# A nanobody against TsaE

The surface this nanobody covers is made of two helical stretches and their neighboring loops, with charged side chains lying beside hydrophobic ones. It belongs to TsaE, a tRNA threonylcarbamoyladenosine biosynthesis protein from Bacteroidota. Every structure and binding outcome here is computed, and none has been tested by experiment.

Target: MEITIKSLDTIHEAAKEFIKGMGKGKVFAFYGKMGAGKTTFIKALCEVLGVEDVITSPTFSLINEYTDGQGNPIYHFDFYRIKKLEEVYDMGYEDYFYSGCLCLLEWPELIEGILPEDVVKITIEEQADGTRKLVCS

Starting nanobody: QVQLQESGGGLVQAGGSLRLSCKASGISEPALAMTWYRQAPGKERELVALILRTGKTHTVDSVKGRFTISRDNVQNTVYLEMNNLKPEDTAVYYCNALWYGLRPDYWGQGTQVTVSS

Backbone model:
């Protein structure tokens, strides 16, 4: 799956295309440099799924929980500030990753060893013309 | 079977107005997103406007201020109010609706809008 985000005016359309391509995937790990648009895209994705909560990166709390338009939880993680894997064990990450609920992970490279085998890895890169390219592997 | 039925297209003079409608049948749950696209002859299909179930809307710059998208969740219908129409707006207009599930989106048959100078 490859999706081009042409501008902020089309980011919700890109989120629609992502939803169409999600298949049965539940845990999505978003890779990209700071400022590549990970949080901005996750916000648009949650909005299309019917989330009315305020959507921000949970950099300090590690996790935010949202409710989608069907009443299902969405778990949004940011691992940027972890120093030791014990912090992730202490939060009880397995209760989220194996819940069957949608999990959206920012900065997953710091927890590579505990990602589930069926994780879907997403890379977001800024292009020379200022657009973003989202690639699933 | 979920079906999208578009209506309201036609021939109109430049500066005129049209109201497009798209009704979803075969499903009572409101769509996550309803979207209008258009395609002029020989061109790629392009986004016009999108409305989420939450009521949040997005309209592309080329029609901003002239076109307004709205929806009626009771009738499961999306509208496109098109004002101050220009010949450049001539296209087939397509309705698209997204539900999260086994078939995530659906397309209408399209309705022709022709704007004469």
């Amino acid at each position: 799956m490859e999706i081009t985000i042409k501008s902020l005016d089309t980011i919700h359309e890109a989120a629609k295309e992502f939803i169409k391509g999600m298949g049965k995937g539940k845990v999505f790990a978003f890779y990209g440099k700071m400022g590549a648009g990970k949080t901005t895209f996750i916000k648009a994705l949650c909005e299309v799924l019917g989330v009315e909560d305020v959507i921000t990166s949970p950099t300090f709390s590690l996790i935010n929980e949202y409710t989608d338009g069907q009443g299902n939880p969405i778990y949004h993680f940011d691992f940027y500030r972890i120093k030791k894997l014990e912090e992730v064990y202490d939060m009880g990450y397995e209760d989220y990753f194996y819940s069957g609920c949608l999990c959206l992970l920012e900065w997953p490279e710091l927890i590579e060893g505990i990602l589930p085998e069926d994780v879907v890895k997403i890379t977001i890169e800024e292009q020379a013309d200022g657009t973003r390219k989202l690639v699933c592997s | 079977q979920v079906q999208l039925q578009e209506s309201g297209g036609g021939l109109v003079q430049a500066g005129g107005s049209l109201r497009l409608s798209c009704k979803a049948s075969g499903i009572s749950e409101p769509a996550l997103a309803m979207t209008w696209y258009r395609q002029a002859p020989g061109k790629e299909r392009e986004l016009v406007a999108l409305i989420l179930r939450t009521g949040k809307t997005h309209t592309v710059d080329s029609v901003k201020g002239r076109f307004t998208i709205s929806r009626d969740n009771v009738q499961n219908t999306v509208y496109l109010e098109m004002n101050n129409l220009k010949p450049e707006d001539t296209a087939v207009y397509y309705c698209n609706a997204l539900w999260y599930g086994l078939r995530p989106d659906y397309w209408g048959q399209g309705t022709q809008v022709t704007v004469s100078s």

Residues are numbered sequentially along each chain, without an antibody numbering scheme. Each round makes one replacement in the reference, meaning the best binder so far, which is initially the starting nanobody.

## The CDR3 and CDR2 loops

Round 1. If you try Asp105Gly in the binder, what do you anticipate for binding?

Result: A steep predicted decline. Asp105 in CDR3 lies against target Lys20 and forms a salt bridge with it. Glycine offers neither charge nor side chain, and the variant cannot be placed confidently on the target, suggesting that this pairing is an anchor.

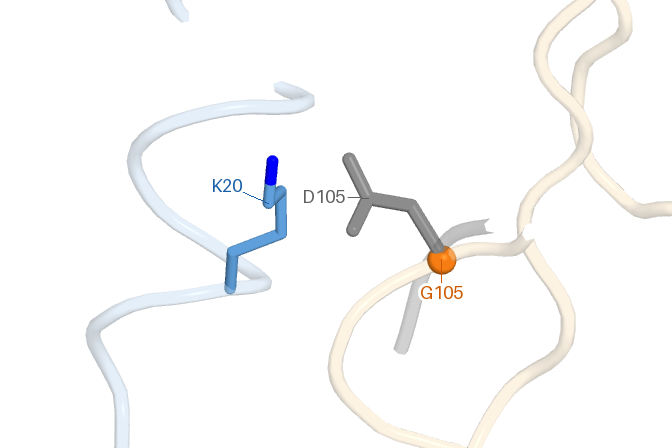
Asp105Gly beside target Lys20, with the old side chain gray, the new one orange and target residues blue. The close-ups each come from a single predicted structure, whose polar contacts are dashed; the text goes by what most predictions agree on, which may be fewer bonds.

Round 2. Where does Leu52Val belong: stronger binder, weaker binder or no change?

Result: No real change is predicted. Leu52 in CDR2 touches target Glu47 and Val48, while the shorter valine reaches only Val48. Elsewhere, binder Lys64 gains a salt bridge to target Asp9 and binder Ala33 loses contact with target Lys16. A smaller hydrophobic residue seems tolerable here.

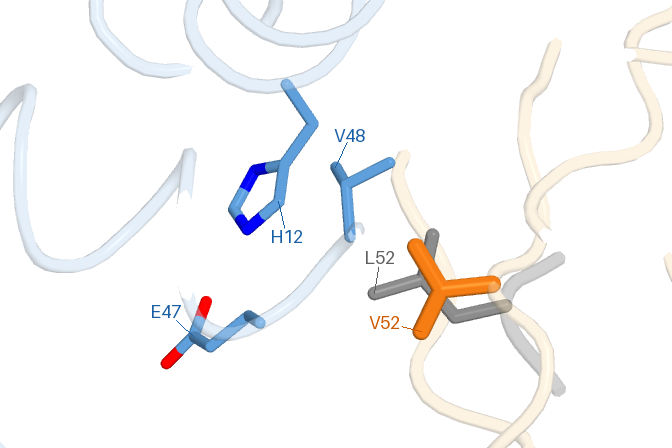
Leu52Val with target His12, Glu47 and Val48.

Round 3. Does Gly101Ala reduce binding to the target?

Result: No, predicted binding holds. Neither glycine nor alanine at this CDR3 position makes lasting contact with the target, so the added methyl group probably has little to affect.

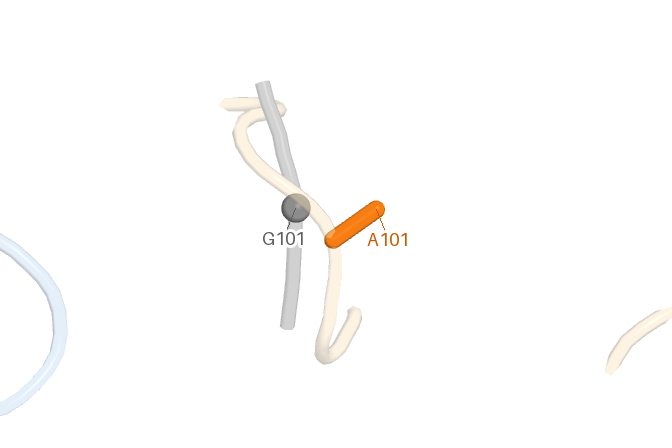
Gly101Ala, with no target residue near enough to draw.

Round 4. With Pro104Tyr, would the binder hold the target more firmly?

Result: No, about as firmly as before in the prediction. Pro104 in CDR3 rests on target Lys20, whereas tyrosine finds no stable partner. Binder Arg103 gains a hydrogen bond to the backbone of target Gly23, and binder Glu29 loses one to target Gln70. These shifts may offset each other.

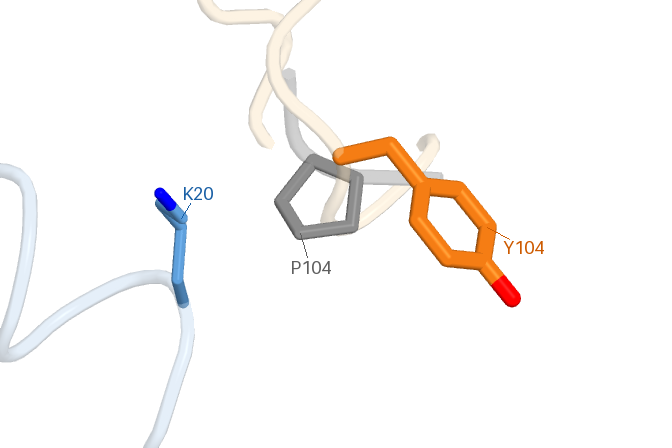
Pro104Tyr beside target Lys20.

Round 5. What would you expect from Arg53His?

Result: Essentially no change in predicted binding. Arg53 in CDR2 donates a hydrogen bond to the backbone of target Gly69, which histidine only grazes. Binder Ala33 also loses contact with target Lys16. The arginine's hydrogen bond appears dispensable.

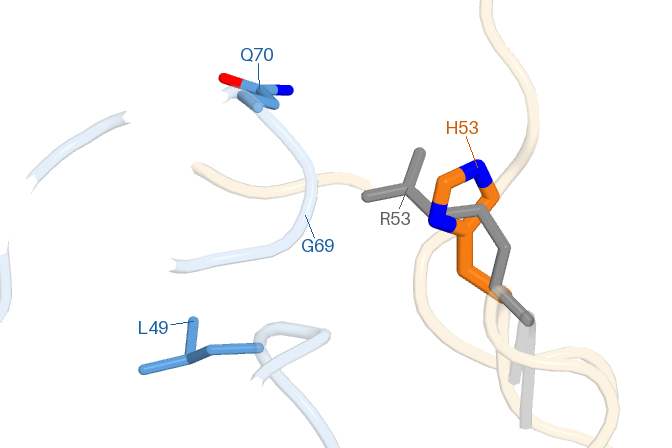
Arg53His with target Leu49, Gly69 and Gln70.

Round 6. Is Leu52Tyr a stronger binder, a weaker one or unchanged?

Result: A much weaker binder, by prediction. Leucine fits against target Glu47 and Val48, but with tyrosine no reliable binding arrangement emerges. Since valine is tolerated, the likely problem is too little room for a large ring with a polar tip.

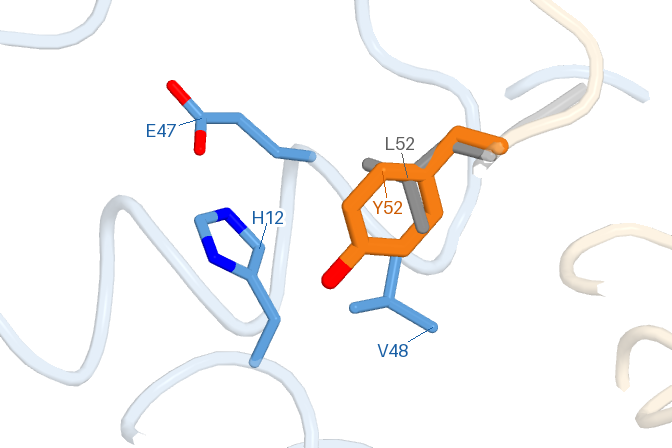
Leu52Tyr laid onto the earlier design's pose, with target His12, Glu47 and Val48.

## Along the target's helices

Round 7. Does Leu50Phe weaken binding?

Result: No, it increases predicted binding, and the variant becomes the reference. Both side chains at this CDR2 position lie against target His12, but a flat aromatic ring may cover the histidine better. The gain comes despite losing the salt bridge from binder Lys56 to target Glu47 and the hydrogen bond from binder Asn96 to target Lys16.

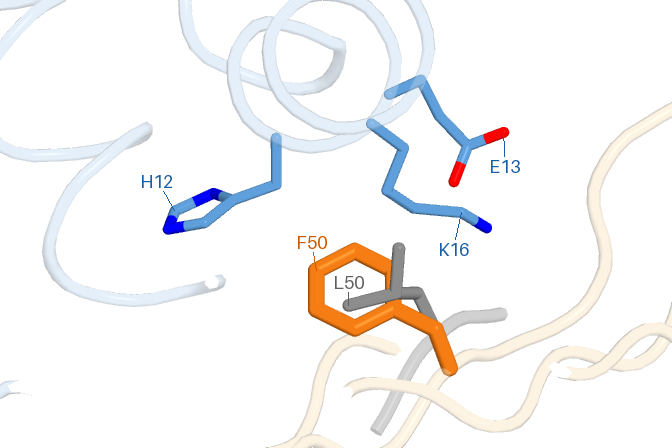
Leu50Phe with target His12, Glu13 and Lys16.

Round 8. Would Pro104Arg give a firmer hold?

Result: Yes, the modelled hold is firmer, and Arg104 joins Phe50 in the reference. By now Pro104 has no persistent target contact, and arginine merely brushes target Lys20. Binder Tyr100 gains packing against target Ile19, and binder Arg103 hydrogen-bonds to the backbone of target Gly23. That bond also appears with Pro104Tyr, without benefit, so it is not a sufficient explanation. The effect may be indirect, through the shape of CDR3.

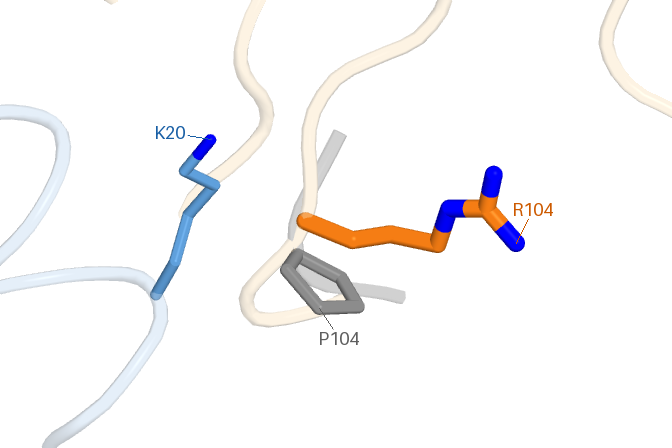
Pro104Arg beside target Lys20.

Round 9. If you try Leu32Met, how does binding respond?

Result: A predicted decline. Leucine and methionine at this CDR1 position both touch target Leu49, so the contacts do not explain the loss. Branched leucine may simply fit better than flexible methionine.

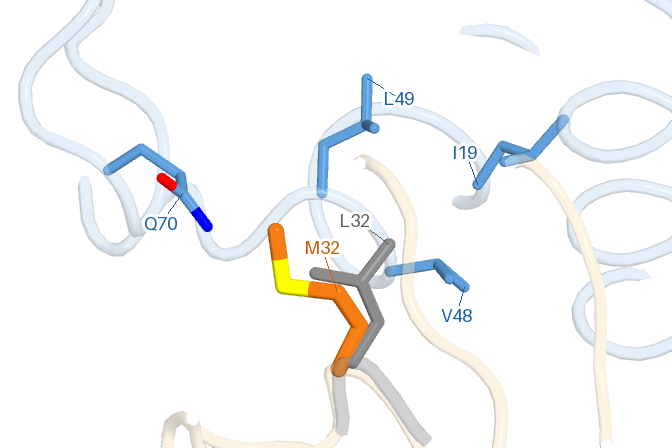
Leu32Met with target Ile19, Val48, Leu49 and Gln70.

Round 10. Which bin takes Lys56Tyr: stronger, weaker or no change?

Result: No appreciable change is computed. Lys56 in CDR2 currently lies against target Glu47 without a salt bridge, and tyrosine leans on target His12 instead. It looks like an even trade, and lysine stays.

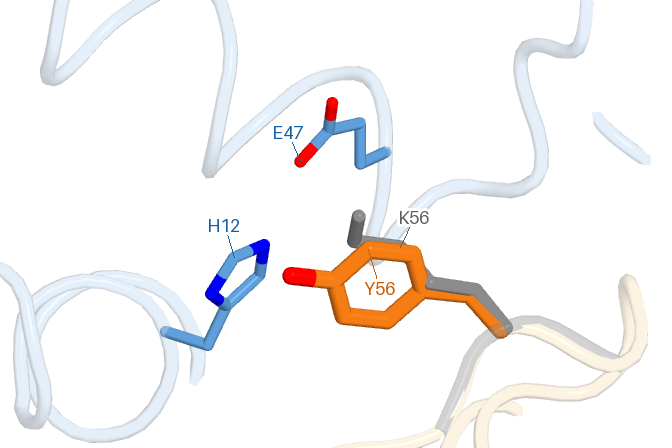
Lys56Tyr with target His12 and Glu47.

Round 11. Does Tyr100Ala reduce binding?

Result: Yes, it sharply reduces predicted binding. Tyr100 in CDR3 spans target Ile19 and Leu49, while alanine reaches neither and only skims target Gln70. Binder Arg53 regains its hydrogen bond to target Gly69, and binder His58 and Arg103 pick up contacts with target Asp9 and Met22, respectively. These apparently cannot make up for uncovering the hydrophobic patch.

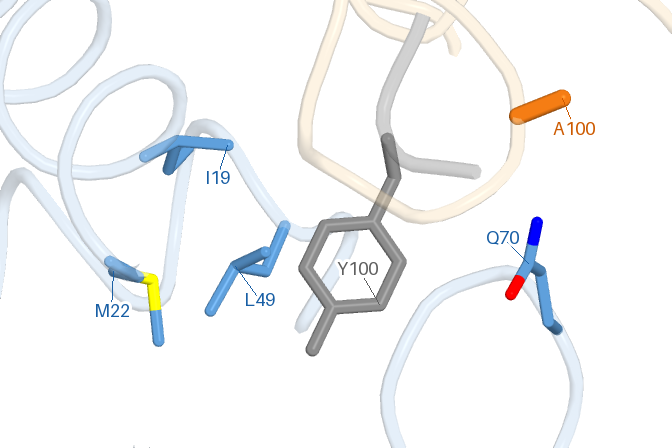
Tyr100Ala with target Ile19, Met22, Leu49 and Gln70.

Round 12. Would the binder grip more firmly with Tyr100Met?

Result: No, less firmly according to the prediction. Methionine keeps the contact with target Leu49 but misses Ile19. The loss is milder than with alanine, which suggests that this position rewards a side chain broad enough to cover both.

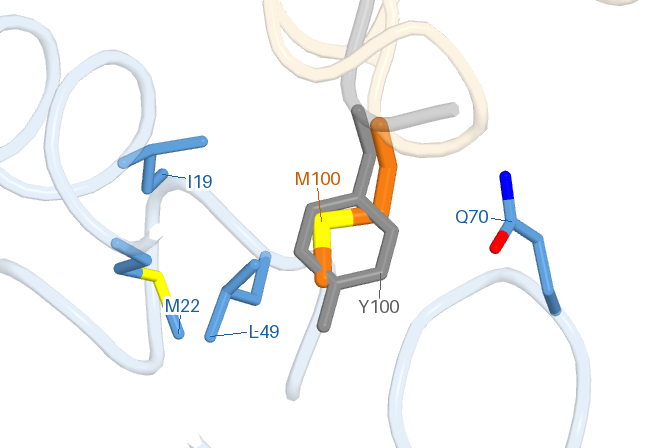
Tyr100Met with target Ile19, Met22, Leu49 and Gln70.

Round 13. What outcome do you anticipate for Ala33Met?

Result: A predicted improvement, so Met33 is carried forward. Ala33 in CDR1 hardly reaches target Lys16, whereas methionine nestles against His12, Lys16 and Val48, probably filling spare space between the helices. Target Lys16 also changes partners, losing a hydrogen bond with binder Thr35 while gaining one with Asn96 and a salt bridge with Asp105.

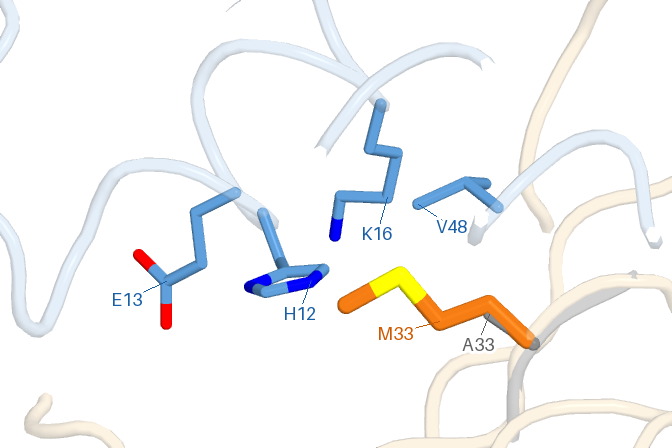
Ala33Met with target His12, Glu13, Lys16 and Val48.

Round 14. How would you sort Asp105His: stronger, weaker or no change?

Result: Far weaker, as modelled. Asp105 now forms salt bridges with both target Lys16 and Lys20, despite the like charge of target Glu17 nearby. Histidine, like glycine, leaves the complex without a dependable pose. Both remove the negative charge, which is probably what the lysines require.

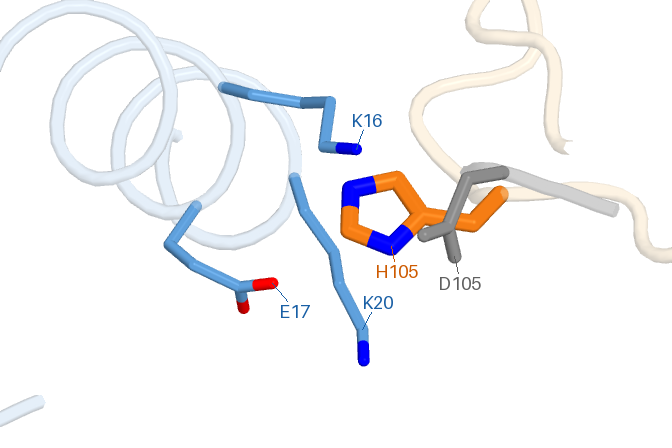
Asp105His with target Lys16, Glu17 and Lys20.

Round 15. Does Leu98Val lower binding?

Result: Yes, predicted binding falls. Leu98 in CDR3 lies along target Lys16 and Lys20, whose hydrocarbon stems offer nonpolar surface. Valine retains only Lys16, and although binder Met33 gains contact with target Glu13, the shorter reach seems costly.

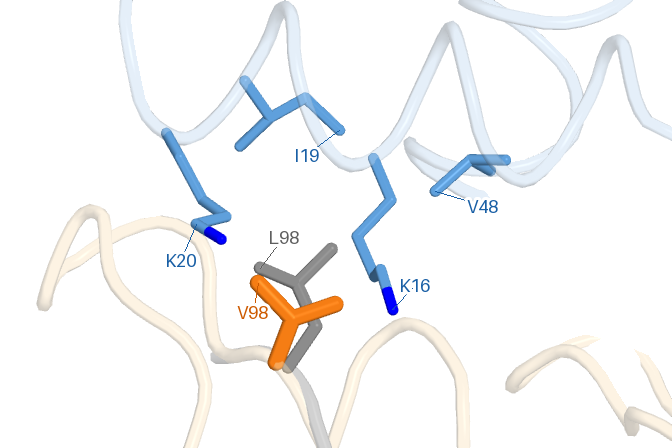
Leu98Val with target Lys16, Ile19, Lys20 and Val48.

## The loops at the rim

Round 16. Would Thr54Lys make the binder hold on more firmly?

Result: No, it is predicted to hold less firmly. Thr54 in CDR2 sits against target Gly50 and Glu52. Lysine keeps both contacts and adds a salt bridge to Glu52, but binder Leu32 loses its packing against target Leu49. An exposed salt bridge competes with water and may be worth less than that hydrophobic contact.

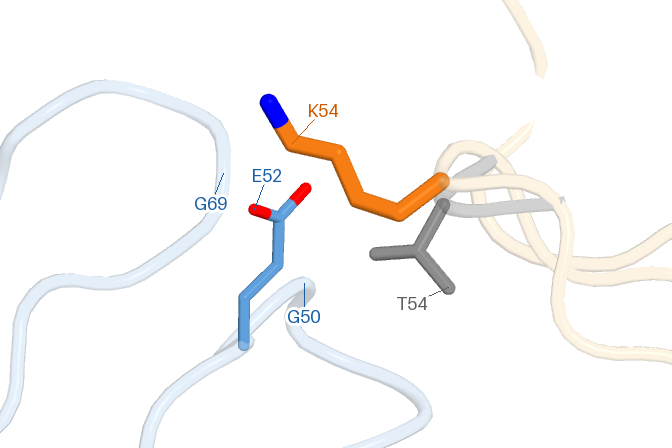
Thr54Lys with target Gly50, Glu52 and Gly69.

Round 17. If you try Arg53Leu, what do you expect?

Result: An improvement in predicted binding, making this the new reference. Arg53 at this stage only grazes target Gly69 and Gln70, while leucine settles against Gly69. Glycine leaves its backbone accessible, and a nonpolar side chain may rest there more snugly than arginine or the histidine tried earlier.

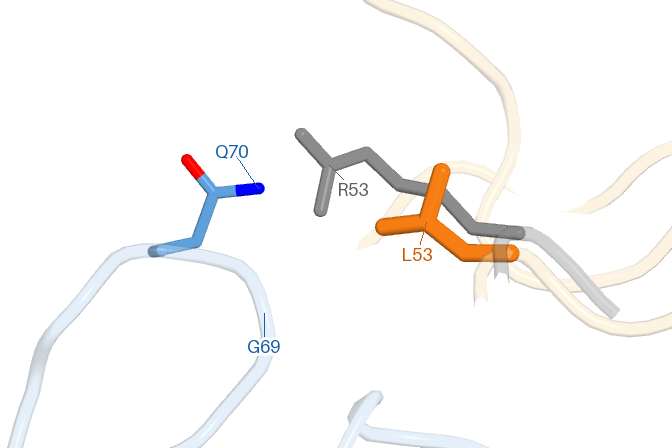
Arg53Leu with target Gly69 and Gln70.

Round 18. Is Gly101Ser stronger, weaker or unchanged?

Result: About unchanged in the prediction, and glycine stays. Serine, like glycine and alanine, makes no consistent target contact, so its hydroxyl appears to add nothing to the interface.

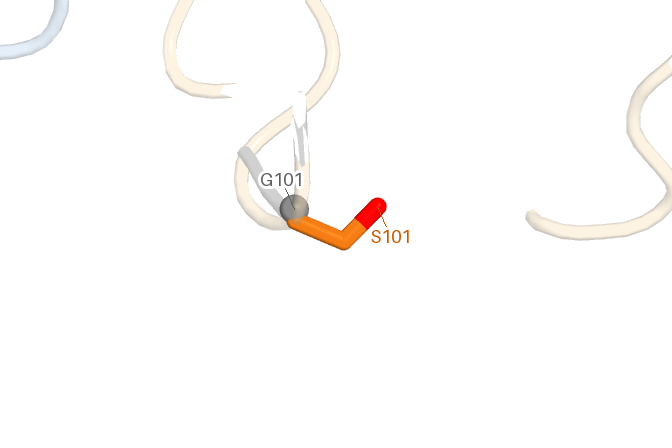
Gly101Ser, with no target residue close enough to show.

## The whole interface

The best design overall combines Ala33Met, Leu50Phe, Arg53Leu and Pro104Arg. It is predicted to bind far better than the starting nanobody, and its interface is modelled with confidence.

Final nanobody: QVQLQESGGGLVQAGGSLRLSCKASGISEPALMMTWYRQAPGKERELVAFILLTGKTHTVDSVKGRFTISRDNVQNTVYLEMNNLKPEDTAVYYCNALWYGLRRDYWGQGTQVTVSS

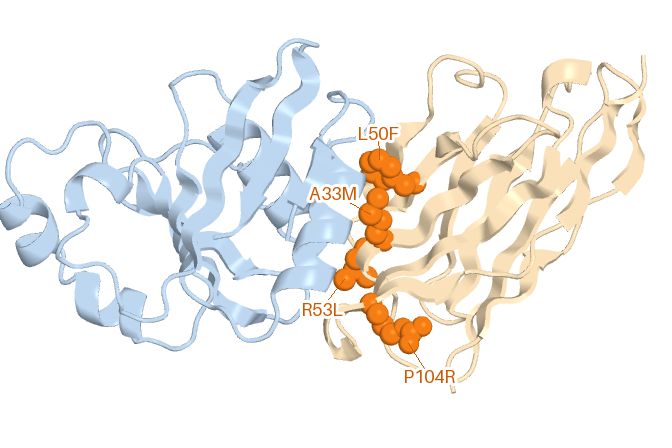
The final complex, with the target pale blue, the binder pale orange and side chains that differ from the start as orange spheres.

The predictions favor a binder that pairs a charged anchor with well-fitted hydrophobic packing. The anchor is the negative charge of binder Asp105, between target Lys16 and Lys20. For packing, they favor a broad aromatic at binder position 100 over target Ile19 and Leu49, phenylalanine at 50 against His12, and methionine at 33 reaching His12, Lys16 and Val48. Leucine suits position 98 along the lysines, 32 against Leu49 and 53 against Gly69, while 52 takes a modest aliphatic side chain beside Val48.

Arginine is favored at binder position 104 for less clear reasons, and positions 56 and 101 tolerate the replacements tried. Binder Tyr37 hydrogen-bonds to target Glu13 and Lys16 in both the starting and final models, but its importance is untested.

The predictions argue against removing the charge at 105, shrinking 98 or 100, crowding 52 with tyrosine, or putting methionine at 32. They also disfavor lysine at 54, where a new salt bridge comes with lost hydrophobic packing.